The surface covered by this binder was mostly the face of a β-sheet, where valine, isoleucine, leucine and tyrosine side chains formed a hydrophobic patch bordered by charged and polar groups. It belonged to the Na+-translocating membrane potential-generating system MpsC domain-containing protein from Planctomycetia, and the sequence used may be just one domain of that protein.

Target: MPATAVLKSRSSLEIEISRAIIRFEKEYMGRGPLETKTYVIDDLVVIRLKDVLTLAERKLIETQRDRSAYLVKQSRNELLAAARPMLEAVVRDITGVDVQSVHTDLSTRTGERIIVVTLKERLRFGDCDEGRVA

Starting minibinder, 71 residues: SLAELYAAARAAAFEDDDEDLGFPPRRTRDGRVAVVPRPDYSEAFLEALLEHFSDEQLAELYERMRADAER

Computed backbone of the complex, before any changes:
């Protein structure tokens, strides 16, 4: 048992997930996001990835917004679906909890992707942030 | 209220194109997914999220995102 898993705070876990997701995006989408922020709430993991579009995708959307935006969004969501087992493994390795479901979409207008992972169990943190009872 | 604070932050971030769906998702009084300007997340995605979040969890998410935006 790693000692840090017992003492891990919510903030530390969120940062760890964010870093892992940046690496995941680079590997599977060809480009990492500019910024990633993760929010853990009970059994919900909300991951916001900013500026995930490649230059080519951004230019395509800028020139033919309606049709191209749809195609880029769909292509990105299908790529993530294909890489979903790796994403689930990353989250499972970090949280110690099996993934129940993954929900995601890309905004072509902001270049932001949201990934929401639901876990089979609520995460528990060390006493420093969460576990206090009056 | 947390909902009022988050609504104000979302309004400040949006500019045009009111048919786009926002994040985090919310429902109107008649149960439909609220349509807000940017970003353009799909209704299907937002509806799936609303099935997983309680009102309390969604309020917590809004507050944390608002606090991050203020920094």
């Amino acid at each position: 048992m790693p000692a840090t898993a017992v003492l891990k705070s919510r903030s530390s876990l969120e940062i760890e997930i964010s870093r892992a997701i940046i690496r995941f995006e680079k590997e599977y989408m060809g480009r990492g996001p500019l910024e990633t922020k993760t929010y853990v709430i009970d059994d919900l993991v909300v991951i916001r990835l900013k500026d995930v579009l490649t230059l080519a995708e951004r230019k395509l959307i800028e020139t033919q917004r309606d049709r191209s935006a749809y195609l880029v969004k769909q292509s990105r969501n299908e790529l993530l679906a294909a890489a979903r087992p790796m994403l689930e493994a990353v989250v499972r390795d970090i949280t110690g909890v099996d993934v129940q479901s993954v929900h995601t979409d890309l905004s072509t207008r902001t270049g932001e992707r949201i990934i929401v992972v639901t876990l089979k169990e609520r995460l528990r943190f060390g006493d420093c942030d969460e576990g206090r009872v009056a | 209220s947390l909902a009022e604070l988050y609504a104000a932050a979302r309004a400040a971030a949006f500019e045009d194109d009111d048919e786009d769906l926002g994040f985090p998702p919310r429902r109107t009084r008649d149960g439909r997914v609220a349509v807000v300007p940017r970003p353009d997340y799909s209704e299907a995605f937002l509806e799936a999220l609303l099935e997983h979040f309680s009102d309390e969890q969604l309020a917590e998410l809004y507050e944390r995102m608002r606090a991050d935006a203020e920094r």

All structures and changes in binding described here were computed, and none was checked by experiment.

At the start, the binder reached the sheet with loop residues F23, D40, Y41 and S42, with its second helix (F45, L49, H52) and the adjoining F53, and with its third helix (Q57, E60, L61, R64, M65, D68). A script chose the replacements, and each mutant was built from, and compared with, the best design so far.

The first mutant was F45T+Q57N+M65L. Binder F45 lay against target H103, T104, D105 and I114. Binder Q57 touched target I41 and L44 and hydrogen-bonded to D42, while binder M65 rested on target Y39 and R48. The modelled interaction got far weaker, and the mutant was dropped. It could not be placed reliably on the target, so its contacts were unknown. Threonine covers much less surface than a phenyl ring, and asparagine has less reach than glutamine, so lost packing was a plausible cause, though no single replacement could be blamed.

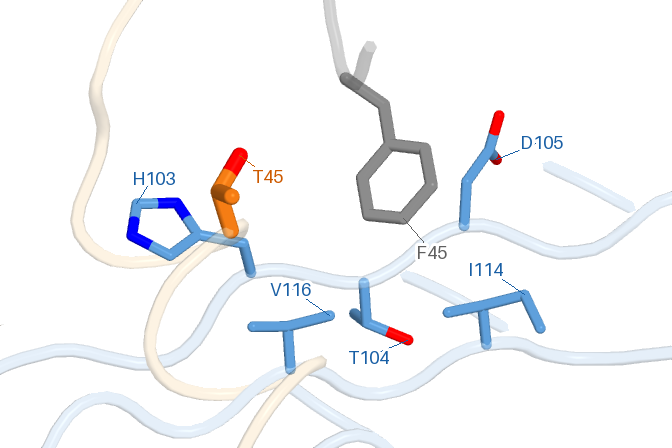
F45T laid onto the earlier pose, with the old side chain gray, the new one orange, and target H103, T104, D105, I114 and V116 blue. Throughout, dashed lines are the polar contacts of just the one model drawn; the discussion ignores those that don't recur across predictions.

In R38A+S42N+L49R, the binder residues replaced were R38, which grazed target R109; S42, whose backbone hydrogen-bonded to target D105; and L49, which sat on target H103 and V116. This combination was predicted to be strongly deleterious and was discarded. A38 still brushed R109, and N42 kept the backbone bond while adding hydrogen bonding and packing with D105. R49, however, made no lasting contact. The likeliest explanation was that a charged arginine could not stand in for leucine on a largely nonpolar part of the sheet.

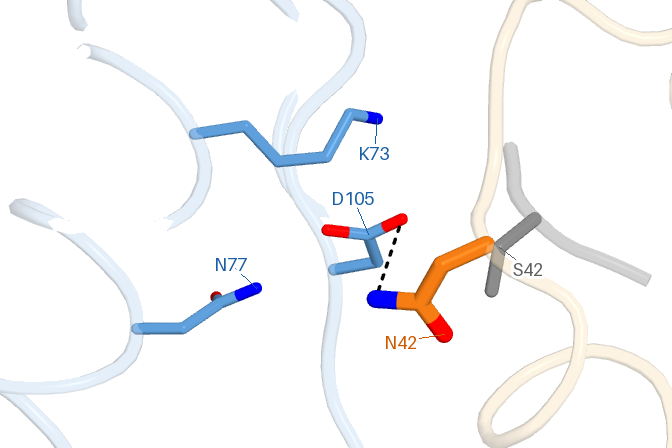
S42N beside target K73, N77 and D105.

A59V+M65V altered the binder's third helix, where A59 had no regular partner on the target and M65 leaned on target Y39 and R48. The modelled interaction got stronger, making this the best design so far. V65 kept the methionine's partners, and V59 stayed out of contact. Elsewhere, binder F23 gained packing against target R48, although binder R38 came close to the similarly charged target R109 and binder D40 lost its hydrogen bond to that residue's backbone. Valine may have filled the site with less flexibility to give up than methionine, but its effect could not be separated from that of A59V.

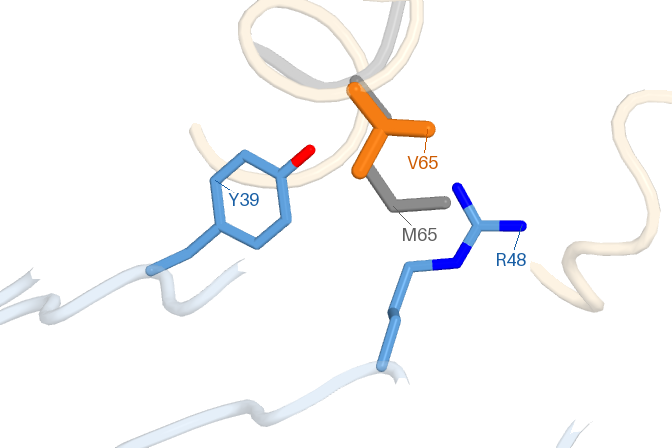
M65V with target Y39 and R48.

Next came F45R+D68E. In the updated design, binder F45 covered target H103, T104, D105, I114 and V116, while binder D68 formed a salt bridge with target K37 and both touched and hydrogen-bonded to target Y39. The pair was predicted to be highly deleterious and was not kept. No trustworthy bound arrangement emerged. Arginine would bring a charge onto target I114 and V116, and the longer glutamate might misalign the polar contacts. Together with the F45T mutant, this suggested that position 45 needs a large hydrophobic group, although it was never changed alone.

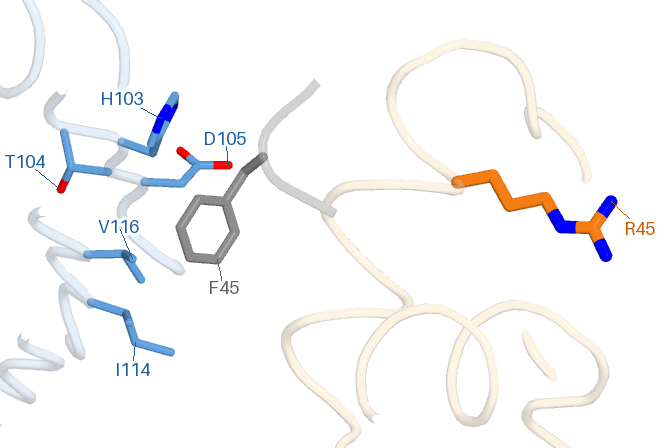
F45R laid onto the earlier pose, among target H103, T104, D105, I114 and V116.

Of the binder residues changed in E19P+L50A+H52N, only H52 consistently met the target, hydrogen-bonding to H103 and lying against H103 and T118. The replacements were predicted to be beneficial, and all three were carried forward. N52 touched only T118, while P19 and A50 remained off the interface. Binder D20 gained a salt bridge with target R48 as binder L21 lost its backbone hydrogen bond there, and binder Y41 gained packing on target L106. Proline restricts the backbone and may have turned the neighbouring D20 toward R48. Whatever the cause, the histidine's hydrogen bond appeared dispensable in this setting.

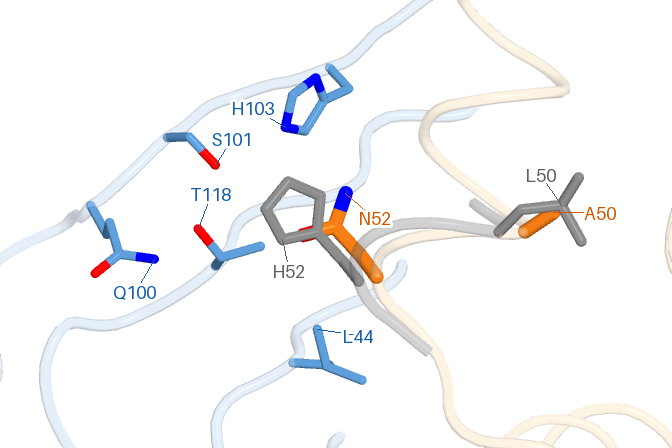
H52N and L50A near target L44, Q100, S101, H103 and T118.

L2V+E56D shortened side chains in the binder's first and third helices, neither of which engaged the target. The modelled interaction stayed about the same, and the best design so far was retained. V2 and D56 found no partners either, as might be expected of conservative replacements outside the interface.

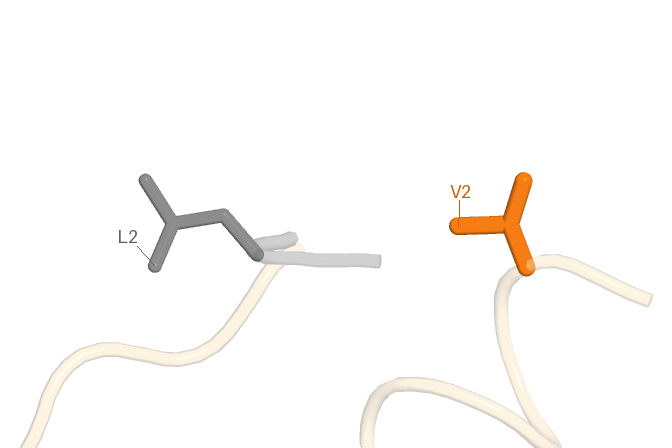
L2V, with the old binder laid onto the new pose and no target residue nearby.

R64W+D68L exchanged charged residues on the binder's third helix for hydrophobic ones. R64 formed a salt bridge with target E14, lay on Y39 and hydrogen-bonded to the backbone of V40, though it also sat near the target's positive R10. Binder D68 engaged target K37 and Y39. A much weaker modelled interaction resulted, and the mutant was set aside. Its position on the target was too uncertain to assign contacts. Neither tryptophan nor leucine can form a salt bridge, so this edge of the site probably needed complementary charges more than added hydrophobic bulk.

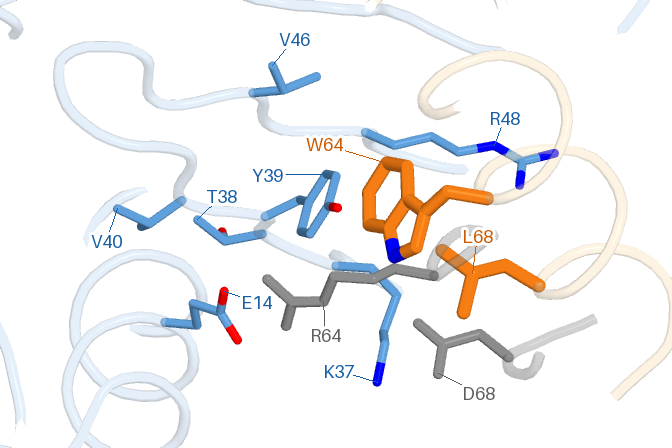
R64W and D68L with target residues including E14, K37, Y39 and V40.

P25L+P39G removed prolines from the binder's first strand and from the loop just before D40, and neither had held any persistent contact with the target. The modelled interaction got stronger, and this mutant became the best design so far. L25 stayed out of contact, and G39 only skimmed target S107 and R109. Its neighbour D40 gained packing and hydrogen bonds with target T108, including to the backbone, while ceasing to pack on R109. Also lost were the salt bridge from binder D20 to target R48 and the hydrogen bond from binder R64 to target V40. Glycine's backbone freedom may have let D40 settle more favorably, although P25L could also have contributed.

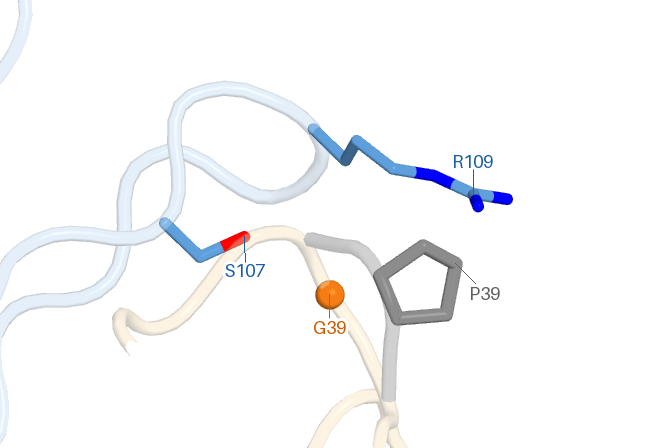
P39G near target S107 and R109, with the old binder laid onto the new pose.

E15L+R38V+D55P changed two binder loop positions and the start of the third helix. By this stage none of them, even R38, was in steady contact with the target. The set was predicted to be neutral and was not adopted. The new side chains also stayed clear, suggesting that the charges they replaced mattered little.

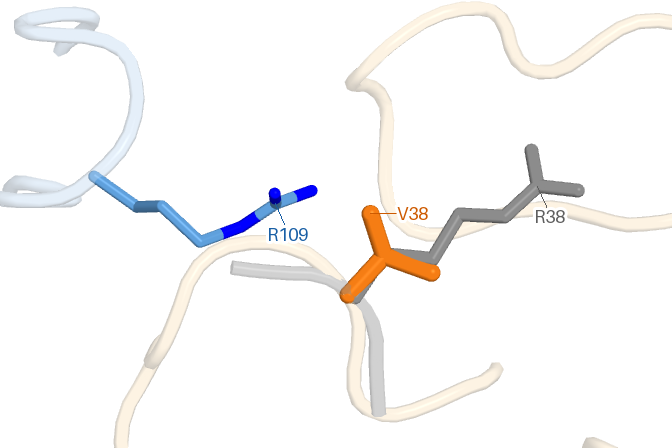
R38V beside target R109.

F14D+R38V+D55P combined two of those replacements with one at F14, another binder loop residue off the interface. There was no appreciable change in the modelled interaction, so the best design so far stood. None of the new residues engaged the target. Binder L21 regained its backbone hydrogen bond to target R48, apparently without much consequence.

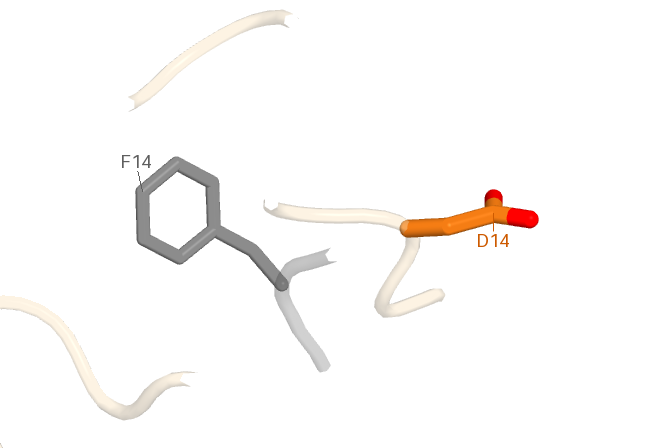
F14D, with the old binder laid onto the new pose and no target residue in range.

In F23Q+S42R, both replacements fell in binder loops. F23 lay against target R48 and I114, and S42 hydrogen-bonded to target D105 through both backbone and side chain. The prediction was severely deleterious, and the mutant was rejected. With no dependable bound structure, the reason could only be inferred. Glutamine would give up the ring's nonpolar cover of I114, and arginine, despite its attraction to aspartate, might be too long for the space that serine occupied beside D105.

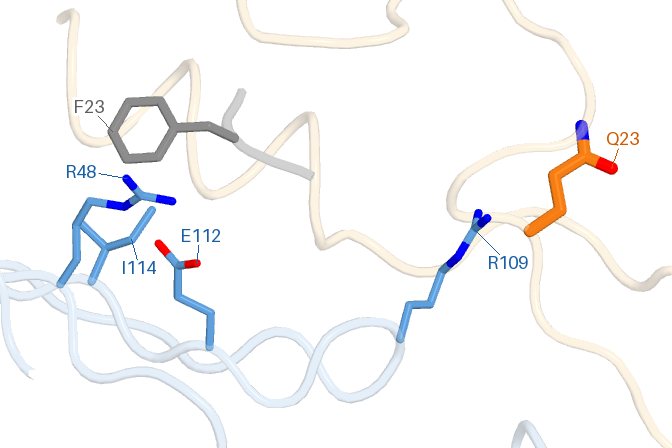
F23Q laid onto the earlier pose, with target R48, R109, E112 and I114.

R38V+E43P involved binder R38 and, at the start of the second helix, E43, both without stable target partners. The pair was predicted to be neutral and was left behind. V38 and P43 made no lasting contacts. Proline is often tolerated in a helix's first turn, which may explain why it could sit so close to binder S42 and F45.

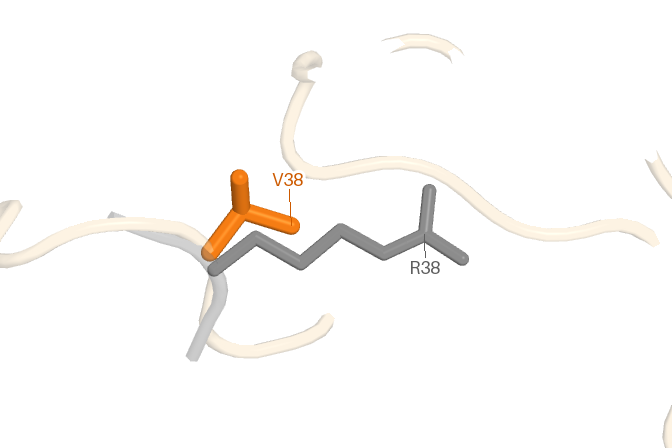
R38V, with no target residue close enough to draw.

A13G+A34I replaced alanines in a binder loop and the second strand, neither of them part of the interface. The modelled interaction was essentially unchanged, and neither replacement was kept. G13 and I34 stayed off the target. The backbone bond from binder L21 to target R48 appeared again, still without a predicted benefit.

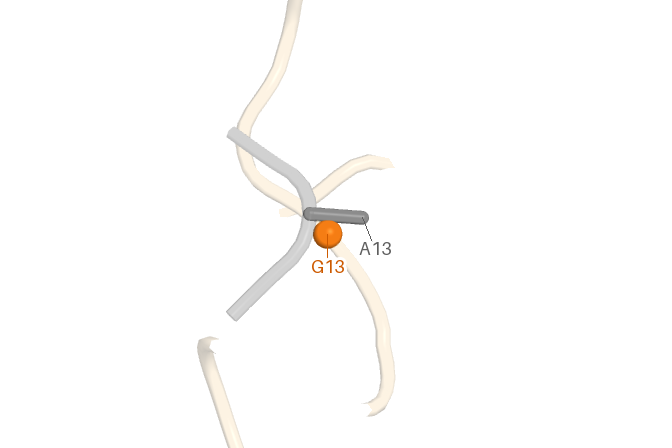
A13G, with no target residue in its vicinity.

L2V+R29K made conservative exchanges in the binder's first helix and a loop, where the original residues had no sustained target contact. This mutant was predicted to be neutral, leaving the best design so far in place. V2 and K29 likewise made none, so the target presumably met much the same surface.

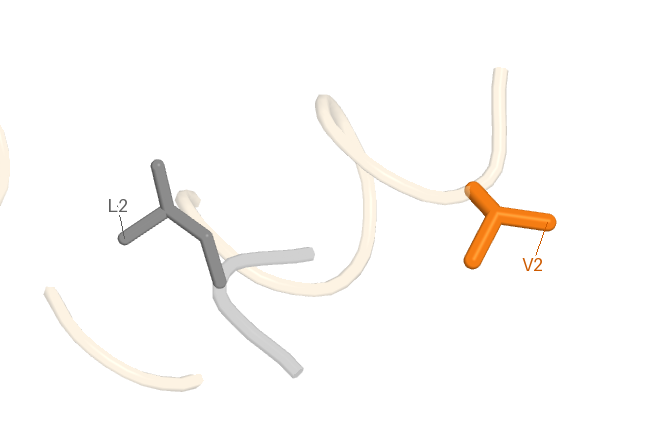
L2V after laying the old binder onto the new pose, with no target residue near enough to show.

A3R+F14D+E43P introduced charges at binder positions 3 and 14 and removed one at 43, all sites lacking regular contact with the target. The modelled interaction held about level, and the mutant was not taken up. No new side chain found a target partner, which probably explained why rearranging these charges did so little.

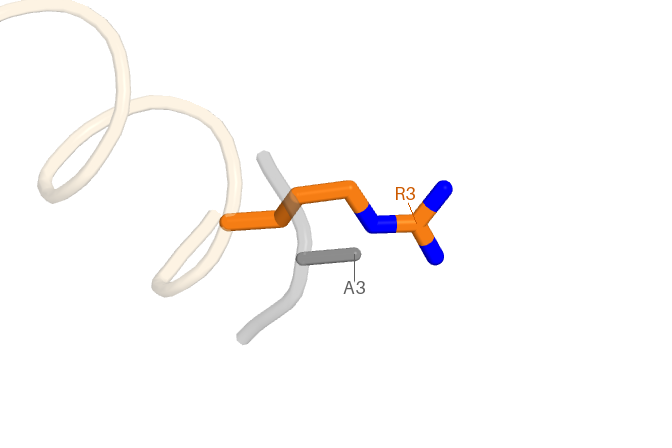
A3R, with the old binder laid onto the new pose and no target residue close by.

A34I+R38V placed β-branched side chains at two binder positions that were not engaging the target. The predicted effect was neutral, and the pair was not retained. I34 and V38 remained out of contact, in line with the earlier mutants that contained them.

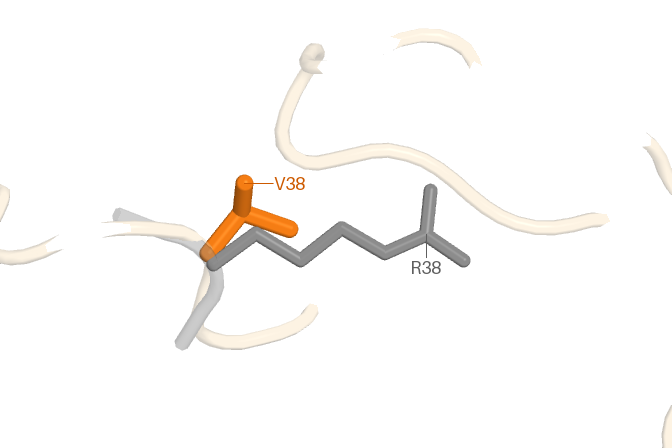
R38V, shown without any nearby target residue.

The overall best design was therefore the one reached with P25L+P39G, carrying E19P+P25L+P39G+L50A+H52N+A59V+M65V in all. Its modelled interaction was far stronger than that of the starting design, and its interface was predicted with confidence.

Final design: SLAELYAAARAAAFEDDDPDLGFPLRRTRDGRVAVVPRGDYSEAFLEALAENFSDEQLVELYERVRADAER

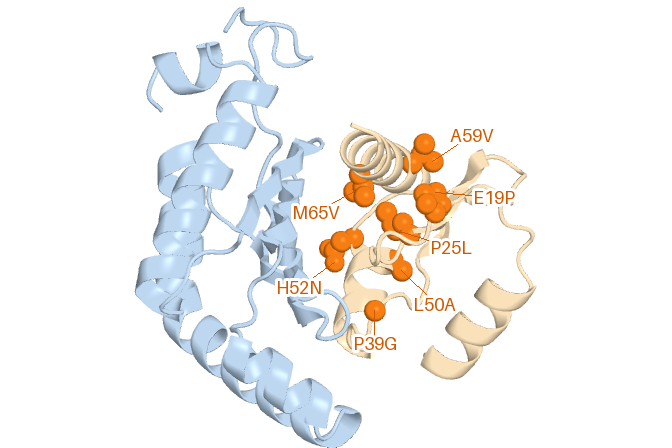
The whole final complex, with the target pale blue, the binder pale orange, and side chains that differ from the start as orange spheres.

Taken together, the predictions favored a binder that covered the target's sheet with large hydrophobic side chains. Binder F23, Y41 and F45 gathered around target I114, binder F53 lay over target L44, V46 and V116, and binder L61 met target Y39, I41 and V46. A compact valine sufficed at binder position 65, as did asparagine at 52.

Around that patch, the predictions favored matched polar groups. With the binder residue named first, these were D40 with S107 and T108, S42 with D105, Q57 with D42, E60 with R10, R64 with E14, and D68 with Y39. A flexible glycine just before binder D40 may have helped it fit.

They disfavored mutants that put polar or charged residues at binder positions 23, 45 or 49, or hydrophobic ones at 64 and 68 together, although each such replacement was tested alongside others. Changes away from the interface were mostly predicted to be neutral, and the predicted gains came where the main hydrophobic contacts were preserved and the neighbouring loop contacts shifted.